# Recognizing a strand edge and a nonpolar pocket on an EthD family reductase

An exposed strand asks a binding partner for well-aligned backbone hydrogen bonds, while a cluster of nonpolar side chains asks for a complementary shape. This site on a bacterial EthD family reductase poses both problems side by side, and the partner is a nanobody (VHH). All structures and outcomes described here are computed predictions about the interface, not measurements.

Target sequence: MMKVVFLVKRRGDLTVEEYRQYSTDVHAPMVTGLPGLRRYVVNYSLALDESQAPAYDGLVELWFESAEAFQSAMASDAGQAAVADQANFLDTGQTVMLVVDEVSLLG

Starting nanobody: EVQLVESGGGLVQPGGSLRLSCAASGRTLSNSDVGWYRQAPGKGRELVAGINGLFGLTGYADSVKGRFTISRDNAKNTLYLQMNSLRPEDTAVYYCAFYLINRLNFFGVDPDYWGQGTLVTVSS

This is the structural model for those sequences.
């Protein structure tokens, strides 16, 4: 199992609401169709203090069966379309990616 | 700490070829965003080629597309730049660059580590 995490920053010309709507309604259906994807979770940032906007707009989690499955998905037509679509709503230079080793300590 | 050591620069005639190498230590190059920059006299550093660490995709500046090829050898922890059909405007100090954090698009983002550079001079 390979897990990839994106710490996302929205495109500067979008409001938070526009980002959330595009991410959920337009982008997510492209991602759910990726081969080898086992789980897909989008987390939208909350402002716990209204005087300070969150540094990032969300955290996206993807679980693939393996590193090979991830690479194959990214090379597929569906993967290429999903990657190309990121520029329509994300600041691709400020959006960070991590490959992670998930350890469940409670639950 | 990451150390990057470039080699392979030199004097070459227009139309010639050179292969640059960048030996890395301290961290592996595999799965990291890495690239080659160049700095011509009196100009800023520009990214000419890169490998996205997570996707493995290569990218090139328009001025070098079709002439330069970036590659890496993970077993040797070494990044390469094959430069073909060299032109006088390719004259520059070439720098290897390494990013600690992977991004969707690292073009335009300053790297975390640089090498000392290797001079390429294209002149008849």
């Amino acid at each position: 199992m390979m897990k990839v995490v994106f710490l996302v920053k929205r495109r500067g010309d979008l409001t938070v609401e526009e980002y959330r709507q595009y991410s959920t309604d337009v982008h997510a259906p492209m991602v759910t169709g990726l081969p080898g994807l086992r789980r897909y979770v989008v987390n939208y940032s909350l402002a716990l203090d209204e005087s300070q906007a969150p540094a990032y707009d969300g955290l996206v989690e993807l679980w693939f069966e393996s590193a090979e499955a991830f690479q194959s998905a990214m090379a597929s037509d569906a993967g290429q379309a999903a990657v190309a679509d990121q520029a329509n709503f994300l600041d691709t230079g400020q959006t960070v990616m991590l490959v992670v080793d998930e350890v469940s300590l409670l639950g | 700490e990451v150390q990057l050591v470039e080699s392979g620069g030199g004097l070459v005639q227009p139309g010639g070829s050179l292969r640059l190498s960048c030996a890395a230590s301290g961290r592996t190059l595999s799965n990291s965003d890495v690239g080659w920059y160049r700095q011509a006299p009196g100009k800023g550093r520009e990214l000419v080629a890169g490998i996205n660490g997570l996707f493995g995709l290569t990218g090139y500046a328009d001025s070098v597309k079709g002439r330069f090829t970036i590659s890496r050898d993970n077993a040797k922890n070494t990044l390469y730049l094959q430069m073909n059909s060299l032109r006088p405007e390719d004259t520059a100090v070439y720098y290897c660059a390494f990013y600690l954090i992977n991004r969707l698009n690292f073009f335009g983002v300053d790297p975390d580590y640089w090498g000392q550079g290797t001079l390429v001079t294209v002149s008849s």

Residues are numbered sequentially along each chain, without an antibody numbering scheme. The binder's CDR3 loop runs along target residues Thr92 to Met97, where a loop leads into a strand. From CDR2, binder Leu54 and Phe55 meet a nonpolar surface formed by target Phe70, Met74, Met97 and Val99. Each round makes one swap in the incumbent, the best design so far.

## CDR3 along the strand, and the CDR1 rim

Round 1 makes the swap Asn105Tyr. Binder Asn105 rests against target Thr92, and their backbones share a hydrogen bond. After the swap, the binder is predicted to hold the target more loosely than the starting design, which stays. No reliable pose emerges, so it is only a guess that the ring fits poorly beside the target loop.

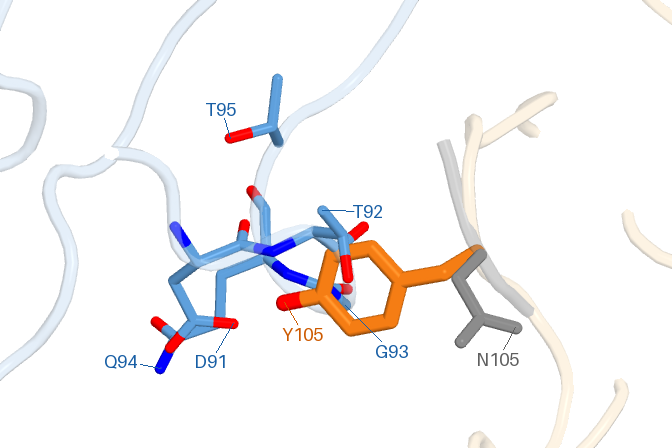
Asn105Tyr overlaid on the earlier pose, with the old side chain gray, the new one orange and target residues Asp91 to Thr95 blue. In every panel, a dashed line is a polar contact in that particular model; some don't hold up in repeat predictions, and the text doesn't count them.

Round 2 tries Arg103Thr, replacing a residue that hydrogen-bonds to the backbone of target Gly93. This variant's predicted binding is far weaker than the incumbent's. Its placement is uncertain, but threonine may be too short to make arginine's bond.

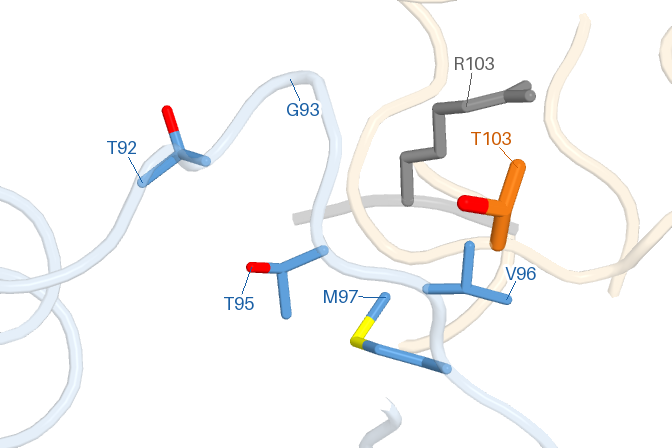
Arg103Thr overlaid on the earlier pose, near target Thr92, Gly93 and Val96.

Round 3 brings Leu104Ala. The leucine touches target Phe6, Gln86, Thr92, Thr95 and Met97, and its backbone pairs with that of Thr95. The swap renders the binder more potent in the model, and the variant becomes the incumbent. Alanine keeps the backbone bond and the contacts with Thr92 and Thr95, while binder Phe55 now reaches target Phe6. Trimming CDR3 plausibly leaves room for the CDR2 ring to settle into the pocket.

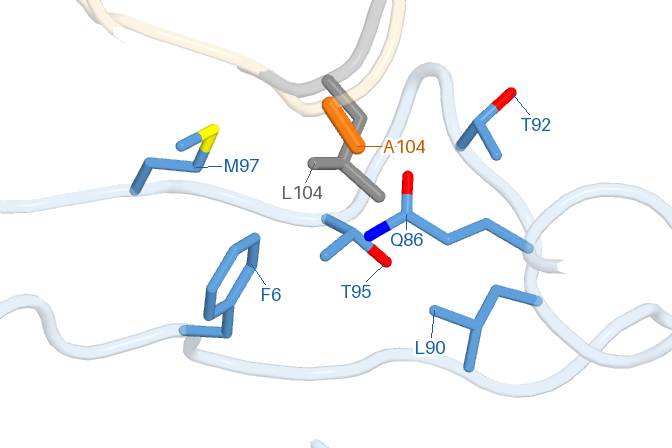
Leu104Ala among target Phe6, Gln86, Thr92, Thr95 and Met97.

Round 4 turns to CDR1 with Asn31Asp, where the asparagine only grazes target Gln71. Set against the incumbent, the variant is predicted to bind more weakly. Aspartate makes no lasting contact. Its negative charge may be unwelcome, though the contacts do not explain the loss.

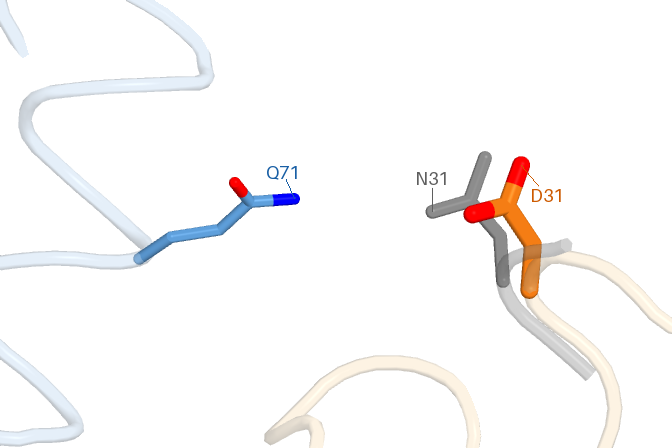
Asn31Asp beside target Gln71.

Round 5 tests Arg103Gln, again at the arginine that bonds to the backbone of target Gly93. Computed binding drops sharply, and the complex cannot be modelled with confidence. Glutamine can donate hydrogen bonds, as threonine can, so the two results suggest that arginine's reach or positive charge matters.

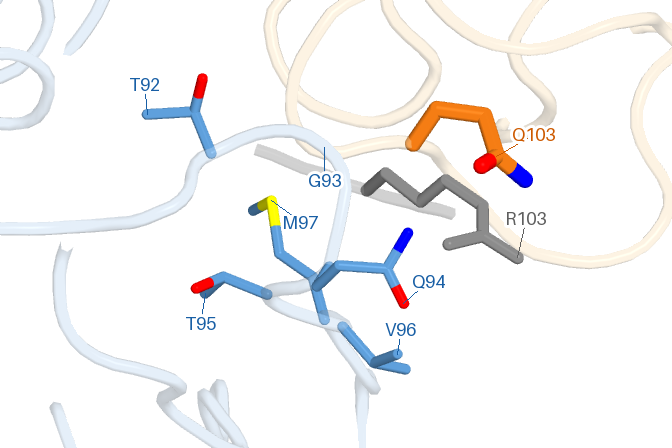
Arg103Gln overlaid on the earlier pose, along target Thr92 to Met97.

Round 6 introduces Asn102Phe. The asparagine lies against target Met97 and pairs with its backbone. Predicted affinity declines steeply. Phenylalanine preserves both interactions, and binder Leu54 picks up contact with target Phe70, so the contacts leave this result unexplained.

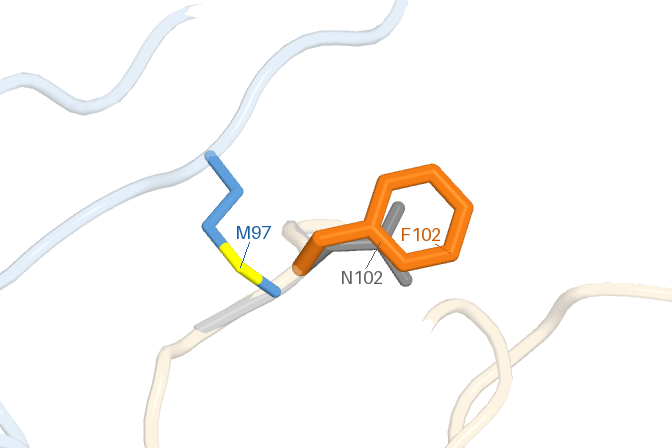
Asn102Phe beside target Met97.

## CDR2 between helix and strand

Round 7 applies Phe55Tyr to the incumbent, which carries Leu104Ala. The phenylalanine sits among target Phe6, Phe70, Met74, Val83 and Met97. After the swap, the binder is predicted to grip the target far more tightly, and the change is carried forward.

Tyrosine retains those contacts and adds a hydrogen bond to target Gln86. Nearby, binder Leu54 gains a bond from its backbone to target Gln71 and a contact with target Leu98, while binder Leu57 meets target Ala75. Burying a hydroxyl is usually costly unless it finds a partner. Here Gln86 appears to supply one, which may help seat the whole loop.

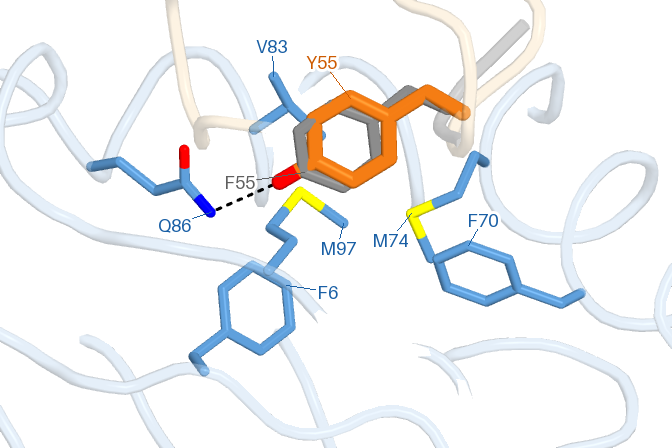
Phe55Tyr among target Phe6, Phe70, Met74, Val83, Gln86 and Met97.

Round 8 examines Leu54Lys. The leucine covers target Met97, Leu98 and Val99, with its backbone bonded to target Gln71. The variant's modelled binding is much weaker than the incumbent's. No dependable pose is found, but a charged amine would probably pay heavily for shedding water against this nonpolar stretch.

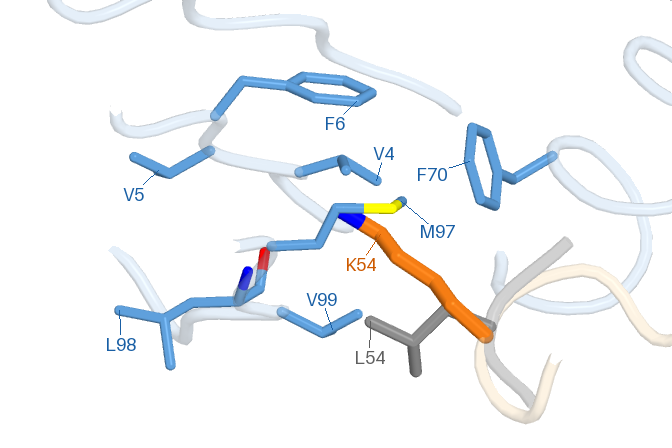
Leu54Lys overlaid on the earlier pose, near target Phe6, Phe70 and Met97 to Val99.

Round 9 makes Leu57Thr, at a side chain that leans on Met74 and Ala75 of the target helix. The swap leaves predicted potency about the same, and the incumbent stays. Threonine has no steady contact, and binder Ala104 loses a backbone bond that it makes to target Thr92 in the incumbent. These interactions seem to contribute little.

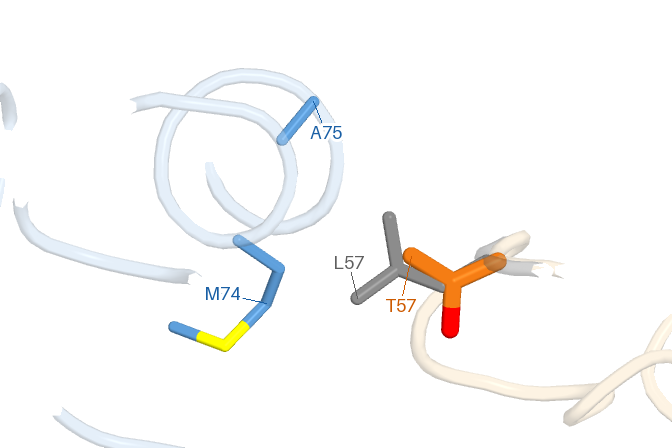
Leu57Thr beside target Met74 and Ala75.

Round 10 tries Tyr55Ile, replacing the ring that fills the pocket and bonds to target Gln86. Compared with the incumbent, the variant is expected to bind more weakly. Isoleucine touches only target Met74 and Met97 and lacks the hydrogen bond, suggesting that nonpolar character alone cannot match tyrosine.

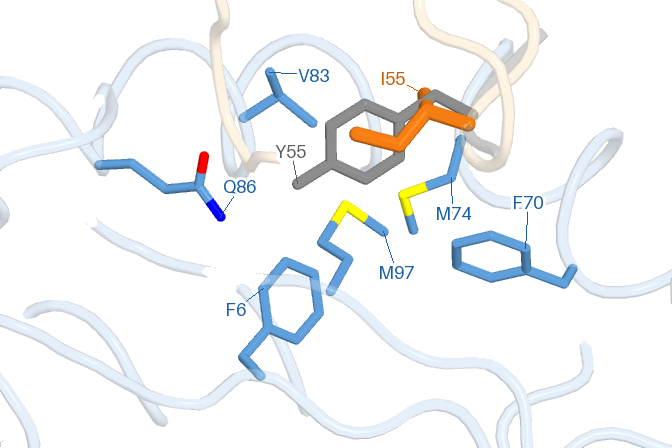
Tyr55Ile with target Phe6, Phe70, Met74, Gln86 and Met97.

Round 11 exchanges the same pocket tyrosine through Tyr55Asp. Predicted binding falls a long way, with no trustworthy pose. A short carboxylate probably can neither fill the pocket nor tolerate its aromatic and methionine lining.

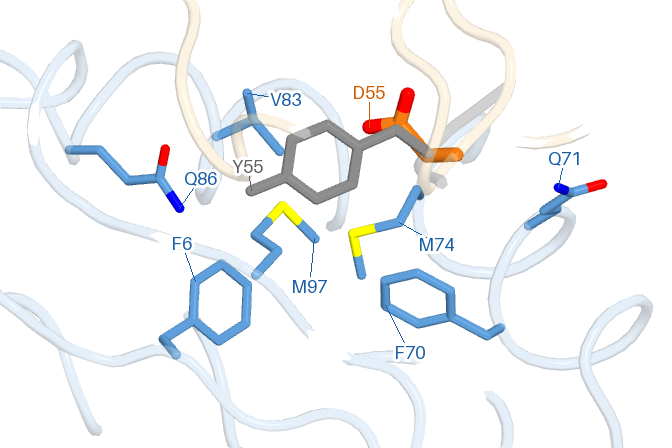
Tyr55Asp overlaid on the earlier pose, among target Phe6, Phe70, Met74, Gln86 and Met97.

## CDR3 at the target loop

Round 12 tests Val109His, where the valine rests on target Gly93. Computed affinity declines. Histidine keeps that contact and adds hydrogen bonds to the Gly93 backbone and to target Gln94, but binder Ala104 loses its backbone bond to target Thr92. That bond also vanishes in round 9 without evident cost, so a likelier explanation is that the new bonds fail to repay the loss of water around histidine.

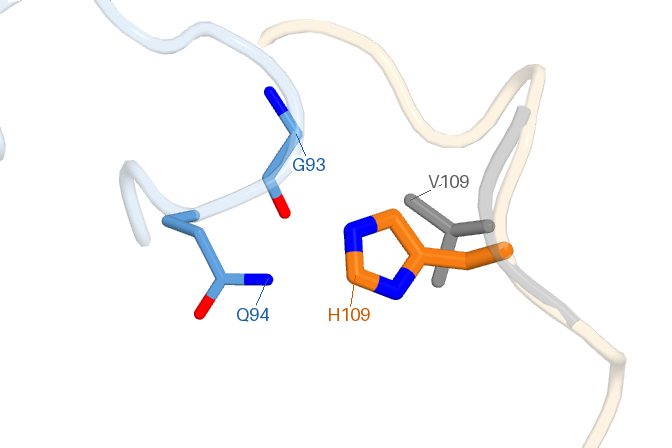
Val109His beside target Gly93 and Gln94.

Round 13 brings Ala104Gly. In the incumbent, the alanine nestles against target Thr92 and Thr95 and pairs with both backbones. After the swap, the binder is predicted to hold on far more loosely, and its position is uncertain. Glycine removes the methyl group and frees the backbone, either of which could unsettle the pairing. The position seems to suit a side chain that is small but present.

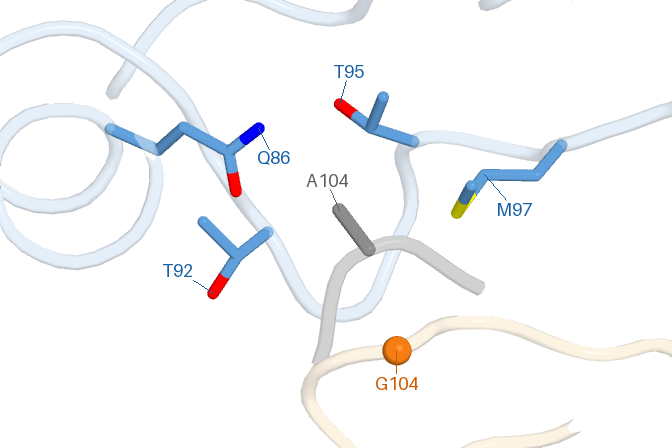
Ala104Gly overlaid on the earlier pose, near target Gln86, Thr92, Thr95 and Met97.

## The pocket and its helical rim

Round 14 makes Tyr55Val, at the ring that spans the pocket from target Phe70 to Gln86. The variant's computed binding is far weaker than the incumbent's. Valine reaches only target Phe70 and Met74, and binder Leu54 loses its backbone bond to target Gln71. An underfilled pocket may loosen the neighbouring part of CDR2.

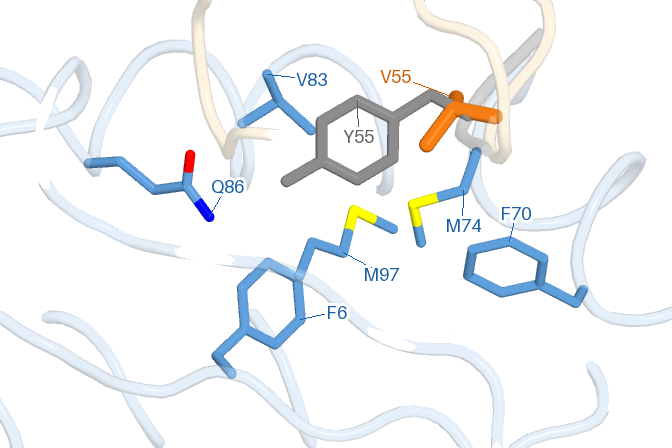
Tyr55Val with target Phe6, Phe70, Met74, Val83 and Gln86.

Round 15 introduces Asn31Tyr, at an asparagine that now has no stable contact with the target. The swap renders the binder more potent in the prediction, and it joins Leu104Ala and Phe55Tyr in the incumbent. The new ring lies against target Ala67, and the backbone of binder Gly53 bonds to target Gln71. In exchange, binder Leu54 leaves target Leu98, and binder Ala104 gives up its bond to target Thr92. Tyrosine probably bridges a gap to the helix that asparagine and aspartate are too short to cross.

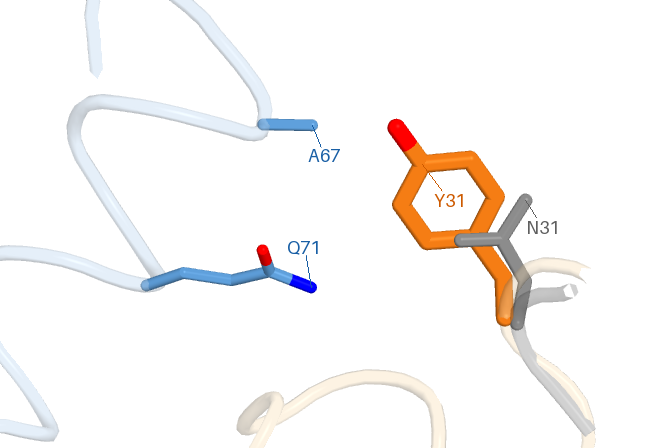
Asn31Tyr beside target Ala67 and Gln71.

Round 16 repeats Tyr55Val in the new incumbent, whose tyrosine has the same pocket contacts and bond to target Gln86. Of the two designs, the variant is predicted to bind more weakly, though the gap is smaller than in round 14. Valine now touches only target Met74 and Met97, and again appears too small for the pocket.

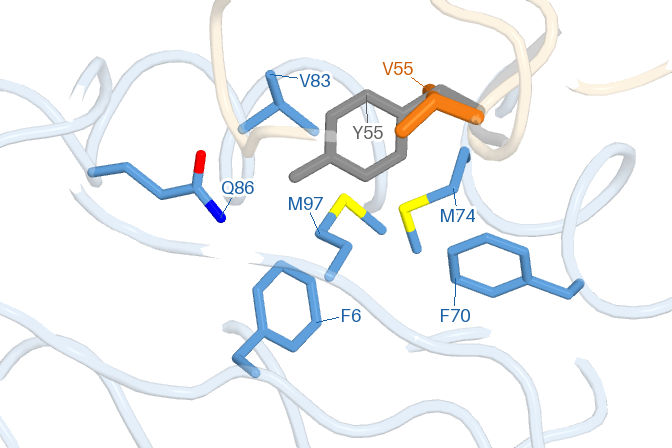
Tyr55Val with target Phe6, Phe70, Met74, Gln86 and Met97.

Round 17 tries Gly56Arg, where the glycine just brushes target Gln71. Modelled binding drops. Arginine lies against Gln71, but the backbones of binder Gly53 and Leu54 lose their bonds to that residue, and binder Tyr31 parts from target Ala67. The long side chain may displace Gln71 or alter a turn that depends on glycine.

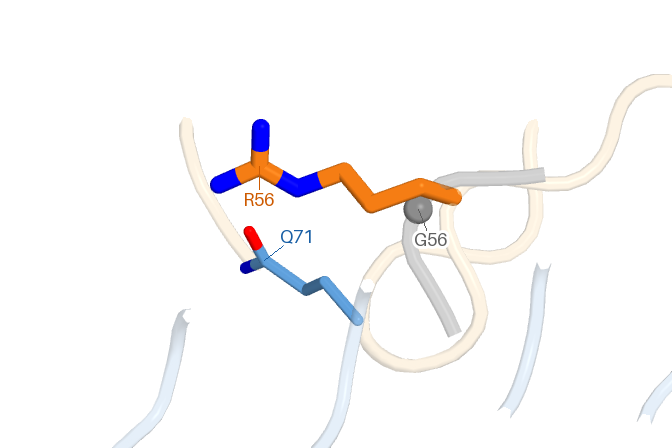
Gly56Arg beside target Gln71.

Round 18 tests Tyr55Trp, at the pocket ring whose hydroxyl lies by target Gln86. Predicted affinity declines. Tryptophan touches the same nonpolar lining and meets Gln86 without a hydrogen bond, while binder Leu57 loses contact with target Ala75. Extra ring surface apparently cannot replace a well-placed hydroxyl.

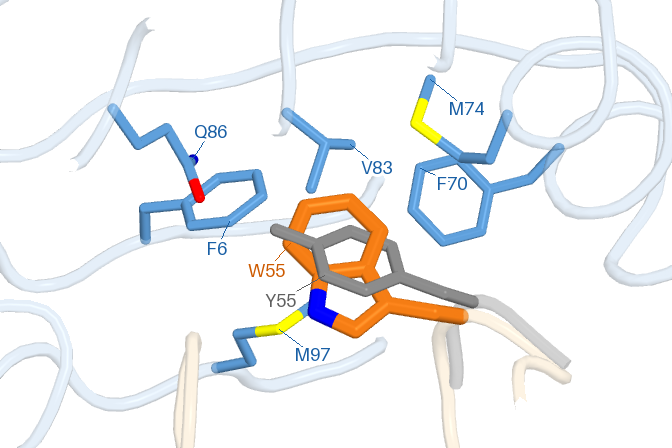
Tyr55Trp among target Phe6, Phe70, Met74, Val83, Gln86 and Met97.

Round 19 revisits Leu57Thr, with the leucine still resting on target Met74 and Ala75. After the swap, the binder is predicted to hold on about as tightly as the incumbent, which is retained. Threonine again makes no persistent contact, supporting the view that this patch is peripheral.

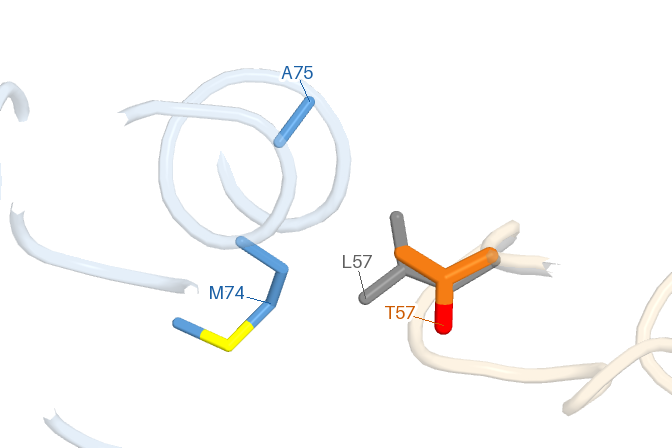
Leu57Thr next to target Met74 and Ala75.

## The interface as a whole

The best design overall is Asn31Tyr/Phe55Tyr/Leu104Ala. It is predicted to bind far better than the starting nanobody, and its interface is modelled with confidence.

Final sequence: EVQLVESGGGLVQPGGSLRLSCAASGRTLSYSDVGWYRQAPGKGRELVAGINGLYGLTGYADSVKGRFTISRDNAKNTLYLQMNSLRPEDTAVYYCAFYLINRANFFGVDPDYWGQGTLVTVSS

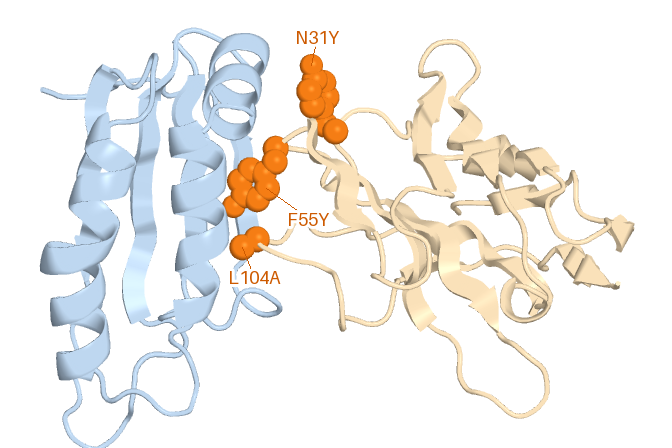
The final complex, with the target pale blue, the binder pale orange and the side chains of Asn31Tyr/Phe55Tyr/Leu104Ala as orange spheres.

Above all, the predictions favor tyrosine at binder position 55, where it both occupies the nonpolar pocket and hydrogen-bonds to target Gln86. Every alternative tried there fares worse. Beside it, they favor nonpolar leucine at 54 against the target strand and glycine at 56. Tyrosine at 31 extends the interface to target Ala67, while position 57 accepts leucine or threonine.

In CDR3, the predictions favor backbone pairing with target Thr92, Thr95 and Met97, made by a small alanine at binder position 104 and asparagines at 102 and 105. Arginine at 103 and valine at 109 are preferred against target Gly93.

The changes to avoid, by these predictions, are lysine at 54, aspartate at 31 or 55, arginine at 56, aromatic rings at 102 and 105, shorter neutral residues at 103, glycine at 104 and histidine at 109. Added contacts alone are a poor guide: the modelled site prefers a ring that suits the pocket in both shape and polarity, with neighbours that leave it room.